User: What is the target, and where does the binder sit on it?

Expert: It is a NUDIX domain-containing protein from the Asgard group, possibly one domain of a longer chain. The site spans a charged helix, a neighbouring strand and the loops around them. Every structure and outcome here is a computed prediction, not an assay result.

User: The target sequence is: MIPNTIQVVVTGVIENARGEVLLIKRNKKSIPPNCWEDPGGKLEQSEKPEEGLLREIAEETGIKEITIIKPLTVFHDYLEGEKKKEKEFVGIAYWCKTTTKKVKLTTEHSDYQWVTPEQAIDIVNHPAVKEYLKIMIQEKQLEKKIDLLTYEKERRKND

The starting minibinder is: SEVRIIALRLPGSSGSEPTLVEVPDLPVKLYLFLEEEDGRPVVSVLAIRRDPDDGRLRGITLDFPSPIRPEDLTEEEVVAFVRREVIPAIRRQ

Predicted starting complex, target first:
């Protein structure tokens, strides 16, 4: 009996200083072809999830200046939409920030764009990606609300 | 400092995966990418470390002229390069 294995995939919703997120477009040879997605890939042996994430981002986009903010969600899916045991994975999606705008793609991706998270939801093809983009938007709104409350407390203290 | 080669990956016909190196004493994880800048080979290092100010994990880039032709990369040459060039540069950060 061969034990079943489940791959671990890590993905990054990478936000720039303008609040836009990076999408990359899979090339026409991919399955499915020409889809927009956030960067990511398979975790390798001896890698912690965050380390593998930074490596995959660097490999796919050339971006090495990344701060990992927090995980967004854990999800289950199949690579390429093929429900086969060798395609099965558990995914971890992260919220990341970068200060660089330079993107250098490999031949696996044909294009990239920086868009608002709301625009990204309409552009990406995969339902799981749409869902963790929504989670990111909620997290950003919560962070903004906390910042406003903290500012109001500090202002009152100085009055 | 101890330098551990976790995966030695040569740039080649099958893919462009980086060499994974650990330096436990810093501590830092290093991914060494062989890249090209203006027609010249460059070793671009992704250095992964925890920022002491906020505790968040960050990747930063350090770029070096490649002292080694890609076909000549050995574990020993990578270790020597990391000790001679990369570790001092990280310590200056």
């Amino acid at each position: 009996m061969i034990p079943n294995t489940i791959q671990v995939v890590v993905t990054g919703v990478i936000e720039n200083a303008r609040g836009e997120v990076l999408l990359i477009k899979r090339n026409k040879k991919s399955i499915p072809p020409n889809c927009w997605e956030d960067p990511g890939g398979k975790l390798e042996q001896s890698e912690k999830p965050e380390e593998g994430l930074l490596r995959e981002i660097a490999e796919e986009t050339g971006i090495k200046e990344i701060t990992i903010i927090k995980p967004l969600t854990v999800f289950h899916d199949y690579l390429e939409g093929e429900k086969k045991k060798e395609k099965e994975f558990v995914g971890i999606a992260y919220w990341c920030k970068t200060t660089t705008k330079k993107v250098k793609l490999t031949t696996e991706h044909s294009d990239y764009q920086w868009v608002t998270p709301e625009q990204a939801i309409d552009i990406v093809n995969h339902p799981a990606v749409k869902e963790y983009l929504k989670i990111m938007i909620q997290e950003k709104q919560l962070e903004k609300k906390i910042d406003l409350l903290t500012y109001e407390k500090e202002r009152r203290k100085n009055d | 400092s101890e330098v551990r080669i976790i995966a030695l990956r040569l740039p080649g016909s099958s893919g462009s995966e980086p060499t994974l190196v650990e330096v436990p004493d810093l501590p830092v994880k290093l991914y060494l990418f062989l890249e090209e800048e203006d027609g010249r080979p460059v070793v671009s290092v992704l250095a992964i470390r925890r920022d002491p100010d906020d505790g968040r994990l960050r990747g930063i880039t350090l770029d070096f002229p490649s002292p080694i032709r890609p076909e000549d990369l050995t574990e020993e040459e990578v270790v020597a390069f990391v000790r001679r060039e990369v570790i001092p540069a990280i310590r200056r950060q």

How do they meet?

Expert: Binder Leu57 and Gly59 form backbone hydrogen bonds with Ile68 and Ile66 in the target's strand. Binder Lys29, Tyr31, Phe33, Leu46 and Ile48 cover the target's helix, from Glu51 to Glu59. Each variant is compared with the reference, the best design so far.

User: What happens with F33L, R56Y and R58P in the binder?

Expert: The trio is predicted to be strongly deleterious. In the reference, Phe33 rests on target Ala58, Glu59 and Lys64, while Arg56 and Arg58 touch target Thr67. The variant has no reliable pose. Proline may disrupt the binder's pairing strand, but no swap is isolated.

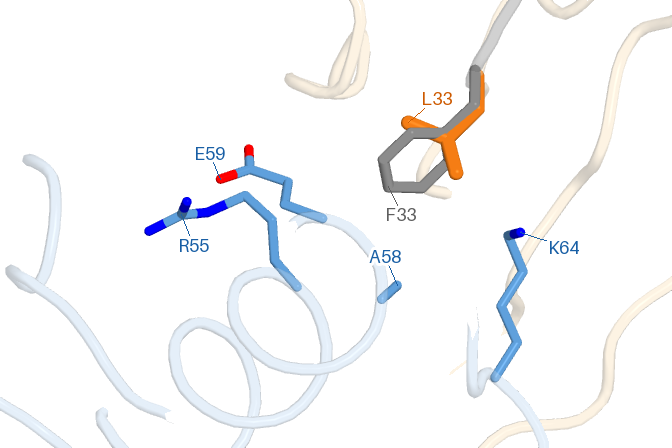
F33L overlaid on the reference pose near target Ala58, Glu59 and Lys64, with the old side chain gray, the new one orange and target residues blue. In every panel, a dashed line is a polar contact in that particular model; a bond that most other predictions lack is treated as absent in the text.

User: And E17F, Y31A and T61Q?

Expert: These are predicted to be strongly deleterious too, leaving the placement uncertain. Binder Tyr31 hydrogen-bonds to target Glu47 and leans on Arg55, which alanine could hardly do. Loop residues Glu17, near target Glu44, and Thr61, against Lys64 and Glu65, may share the blame.

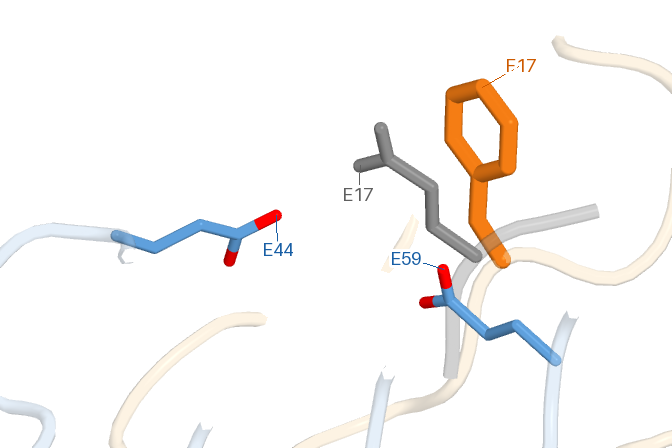
E17F overlaid on the reference pose near target Glu44 and Glu59.

User: What about Y31W alone?

Expert: It is predicted to be deleterious. Tryptophan keeps target Arg55 and adds Glu51, but loses the hydrogen bond to Glu47. That loss, or the bulkier ring, may be the cost.

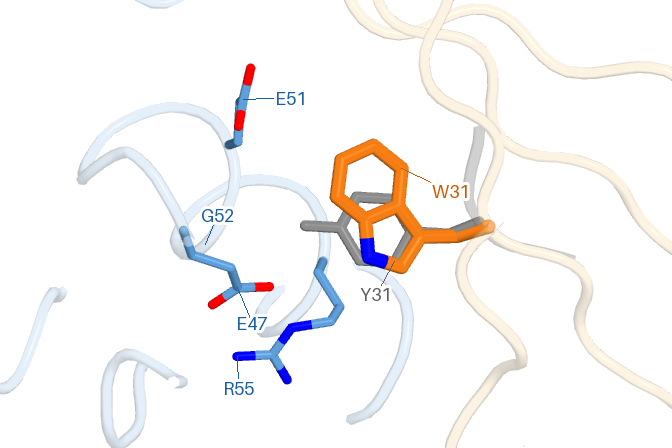
Y31W with target Glu47, Glu51 and Arg55.

User: How do K29W, V45D and G59N fare?

Expert: Together they are predicted to be strongly deleterious, and no dependable pose emerges. They remove binder Lys29's salt bridge to target Glu51, put a charge at strand residue Val45, and add a side chain where Gly59 pairs with target Ile66. Any could be responsible.

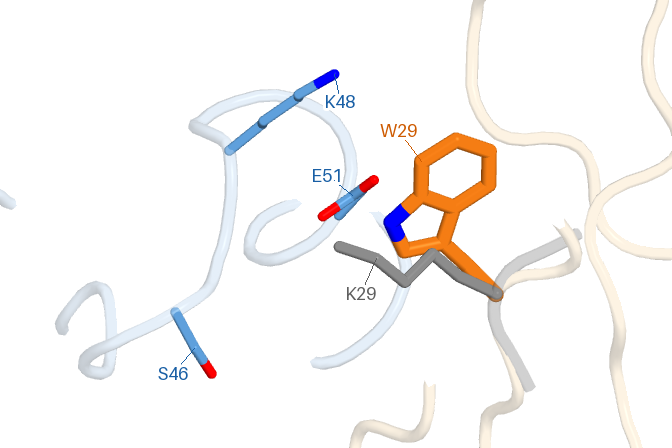
K29W overlaid on the reference pose near target Ser46, Lys48 and Glu51.

User: What does L46A do?

Expert: This swap is predicted to be strongly beneficial and becomes the reference. Leucine, on a binder strand, presses against target Leu54 and Lys64, whereas alanine only grazes them. Binder Ser44 loses its hydrogen bond to Lys64, and Glu17 is no longer close to the like-charged target Glu44. Perhaps the smaller side chain lets the sheet settle better against the helix.

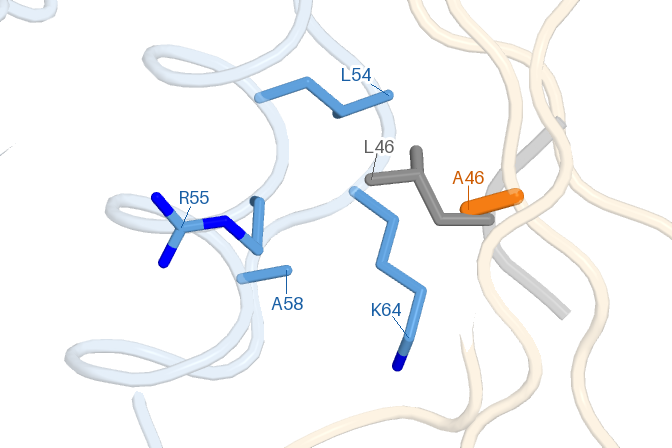
L46A with target Leu54, Ala58 and Lys64.

User: And K29H?

Expert: Histidine is predicted to be strongly deleterious, with no trustworthy pose. Binder Lys29 now both bridges to target Glu51 and hydrogen-bonds to the Ser46 backbone. A shorter, mostly uncharged side chain probably cannot do both.

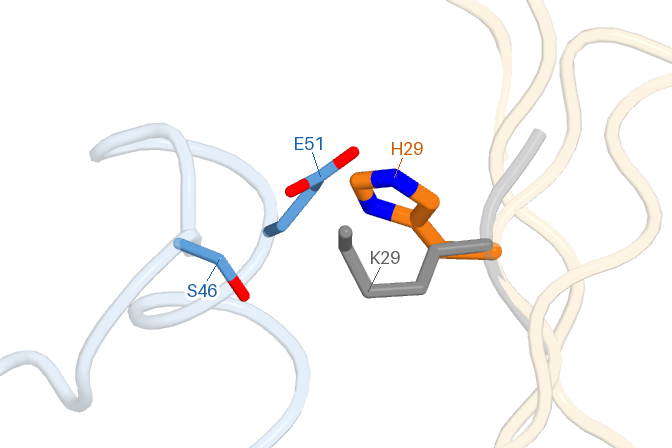
K29H overlaid on the reference pose near target Ser46 and Glu51.

User: What about R56K?

Expert: Although it keeps the charge, it is predicted to be strongly deleterious. Binder Arg56 lies across target Thr67 and Ile69, and lysine reaches only Thr67. Arginine's length and flat tip may matter here.

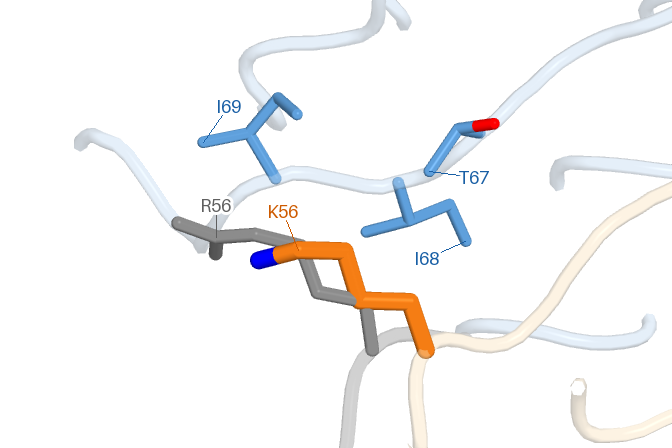
R56K with target Thr67, Ile68 and Ile69.

User: How does L57A compare?

Expert: It is predicted to be neutral, so the reference stays. Alanine retains leucine's contacts with target Glu50 and Ile68, including the backbone bond. Elsewhere, binder Arg50 gains a salt bridge to Glu50, and Ile48 leaves Glu51.

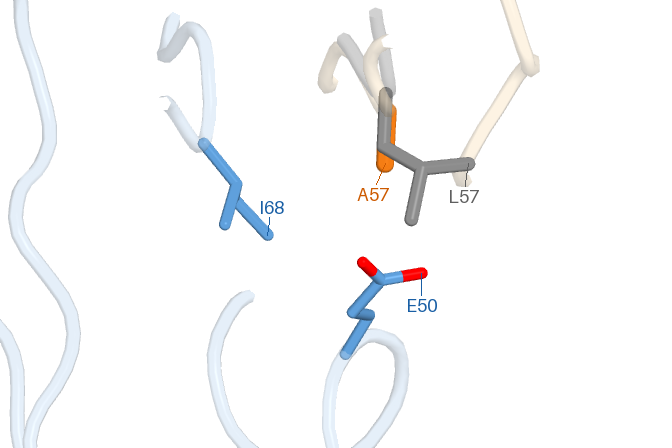
L57A with target Glu50 and Ile68.

User: And I48V?

Expert: Removing that one carbon is predicted to be strongly deleterious, and the pose becomes unreliable. Binder Ile48 reaches from its strand to target Glu51. Valine may fall short, though that contact hardly explains so large an effect.

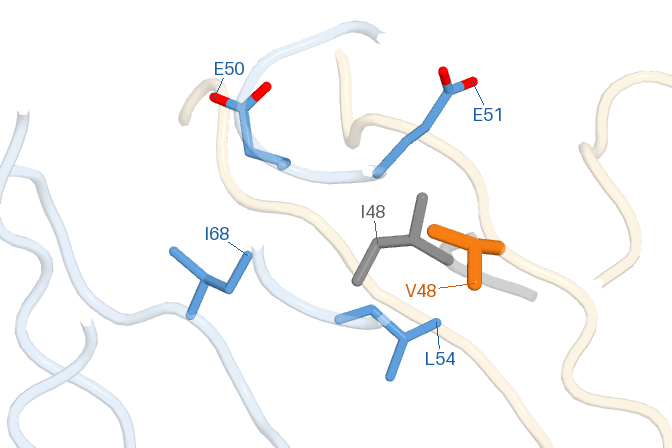
I48V overlaid on the reference pose near target Glu50, Glu51, Leu54 and Ile68.

User: What does R56Q do?

Expert: Glutamine is predicted to be strongly deleterious, with no settled placement. Like lysine, it may be unable to match arginine's coverage of target Thr67 and Ile69.

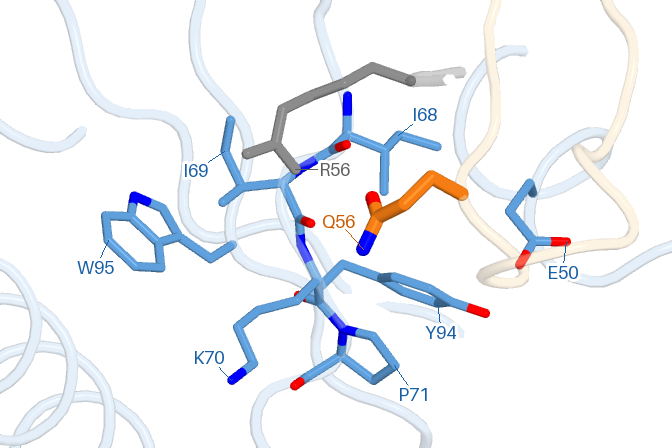
R56Q overlaid on the reference pose near target Glu50, Ile68 and Ile69.

User: What about K29R, Y31L and R56L?

Expert: The combination is predicted to be deleterious. Binder Arg29 touches target Ser46 and Glu51 without the salt bridge. Leu31 meets Leu54 and Arg55 but cannot hydrogen-bond to Glu47, and Leu56 misses Ile69. Their shares cannot be separated, and the contacts don't explain why this costs less than R56K alone.

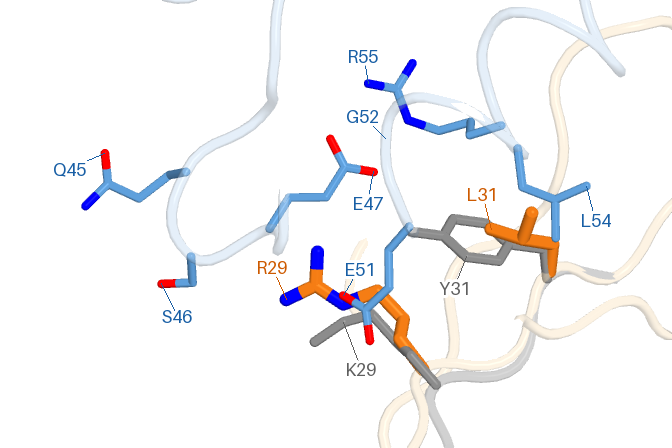
K29R and Y31L with target Ser46, Glu47, Glu51, Leu54 and Arg55.

User: And R9E, A47I and R58Q?

Expert: This variant is predicted to be strongly deleterious. Binder Arg9 and Ala47 only brush the target, and their replacements make no lasting contact. Gln58 still touches target Thr67 but lacks arginine's hydrogen bond. Other contacts shift too, so the cause is unclear.

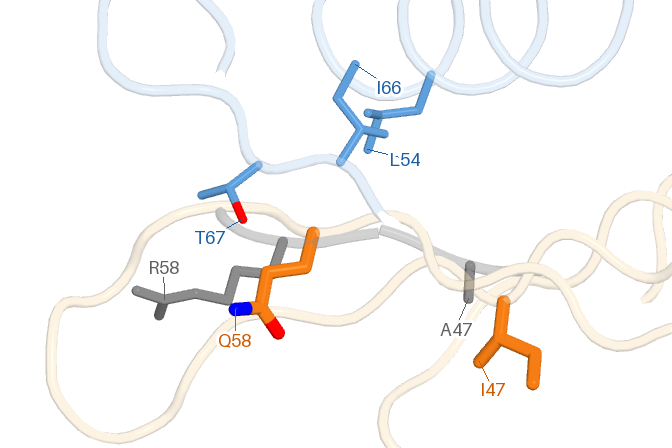
R58Q and A47I with target Leu54, Ile66 and Thr67.

User: What happens with T61D?

Expert: It is predicted to be beneficial and is carried forward. In this binder loop, threonine touches only target Lys64, while aspartate also meets Glu65. A negative charge may suit the nearby lysine, though no salt bridge appears. Among other shifts, binder Glu36 gains a backbone hydrogen bond with target Lys104, and Arg50 bridges to Glu50.

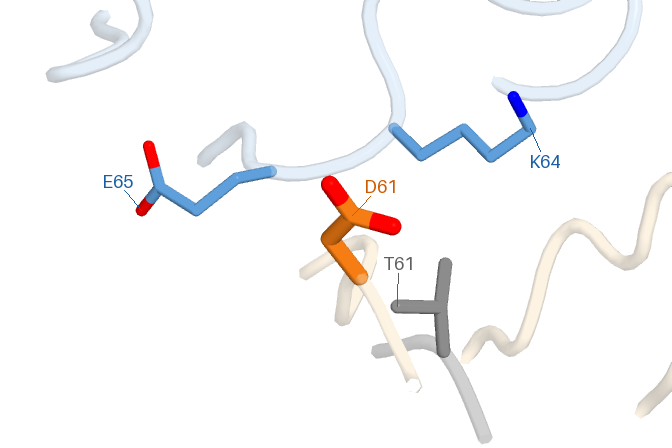
T61D with target Lys64 and Glu65.

User: And I60N?

Expert: Asparagine is predicted to be deleterious. It keeps binder Ile60's backbone bond to target Lys64 and adds a hydrogen bond to Glu65, while Tyr31 loses its bond to target Glu47. Isoleucine's preference for strands may be worth more than the added contact.

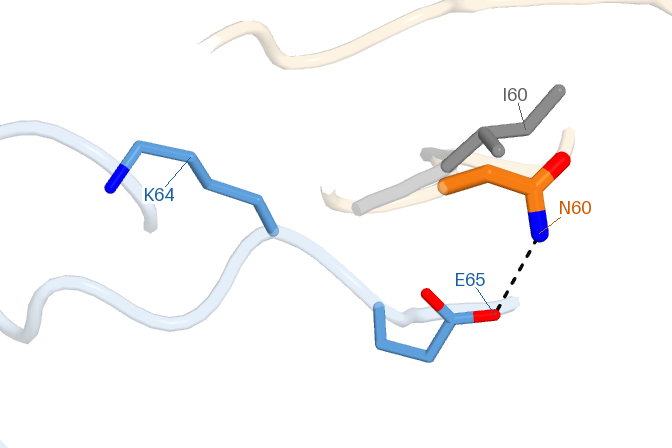
I60N with target Lys64 and Glu65.

User: How does L57V fare?

Expert: It is predicted to be neutral and is not kept. Binder Leu57 now touches target Glu50, Glu51 and Leu54. Valine touches Glu50 and Ile68 instead and preserves the backbone pairing.

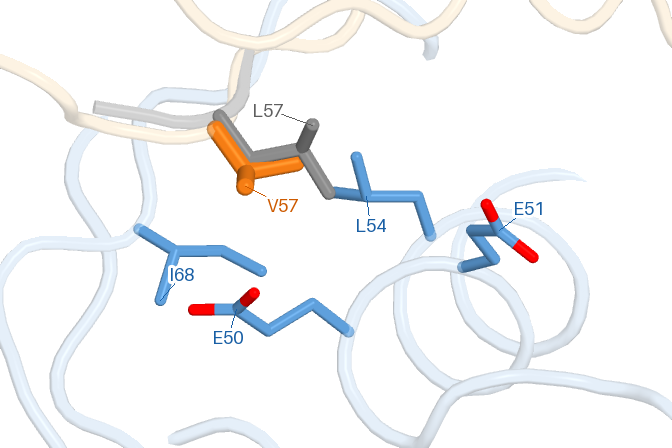
L57V with target Glu50, Glu51, Leu54 and Ile68.

User: And L57A on this reference?

Expert: Again the swap is predicted to be neutral. Alanine gives up target Glu51, Leu54 and even the Ile68 backbone bond, but makes a backbone hydrogen bond with Glu50. This position seems tolerant of smaller side chains.

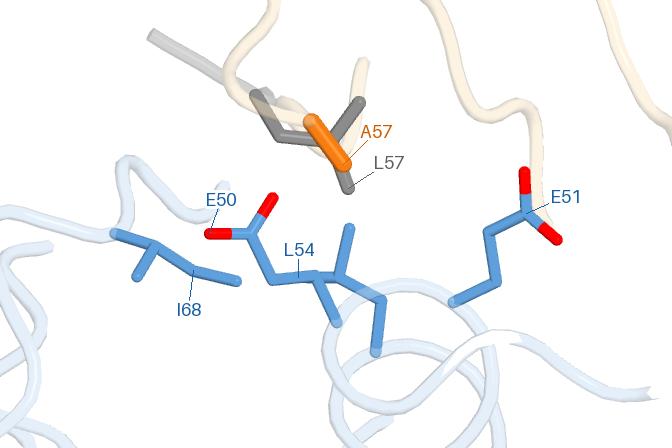
L57A with target Glu50, Glu51, Leu54 and Ile68.

User: What about E17Q, A46G and L57V?

Expert: The set is predicted to be beneficial and becomes the reference. Binder Gln17 removes a negative charge near target Glu44. Gly46, like alanine, makes little contact, and Val57 keeps the Ile68 pairing. Binder Leu20 now meets target Ser46 and Glu47, while Tyr31 trades its Glu47 bond for contact with Leu54. Since L57V alone is neutral, less repulsion or less bulk at 46 may help, but neither is isolated.

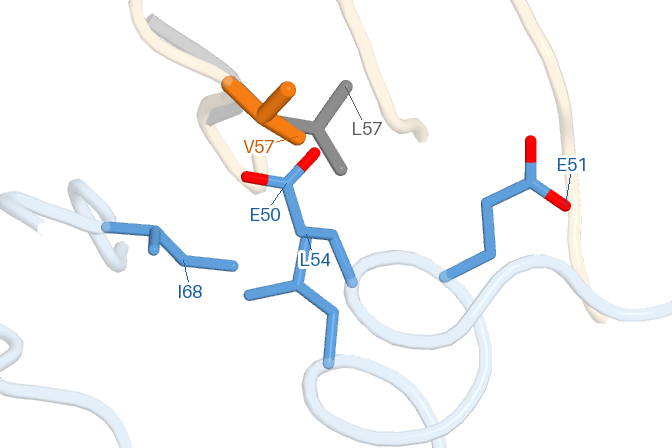
L57V with target Glu50, Glu51, Leu54 and Ile68.

User: Which design is best overall?

Expert: That last variant, with E17Q, L46G, L57V and T61D relative to the start. It is predicted to be far better than the starting design, with a confidently modelled interface.

Its sequence is: SEVRIIALRLPGSSGSQPTLVEVPDLPVKLYLFLEEEDGRPVVSVGAIRRDPDDGRVRGIDLDFPSPIRPEDLTEEEVVAFVRREVIPAIRRQ

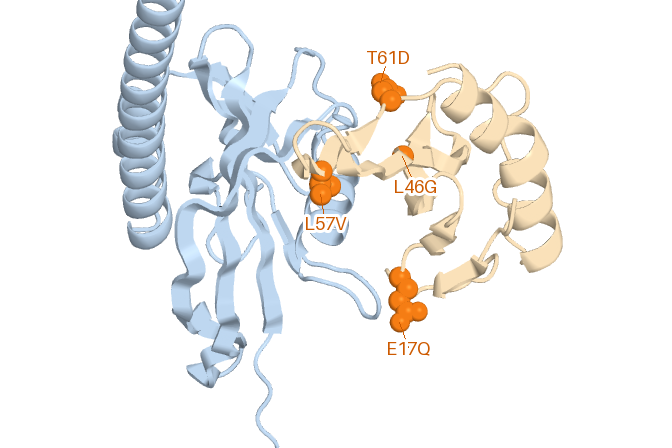
The final complex, with the target pale blue, the binder pale orange and side chains that differ from the start as orange spheres.

User: So what does this target want from a binder?

Expert: The predictions favor a binder strand, residues 57 to 60, whose backbone pairs with target Ile68, Ile66 and Lys64. Along it, they favor Arg56 over target Thr67 and Ile69, and isoleucine over asparagine at 60. Arg58 and Gly59 persist, though neither is tested alone. Against the helix, they favor Lys29 for its bridge to Glu51, Tyr31 beside Arg55, and Ile48 on Glu51 and Leu54, with Phe33 retained over Ala58.

They also favor a very small residue at binder position 46, aspartate at 61 and possibly no negative charge at 17, while 57 accepts leucine, valine or alanine. The things to avoid are leucine's bulk at 46, tryptophan at 31, and shorter side chains at 29, 48 and 56, even when the swap looks conservative.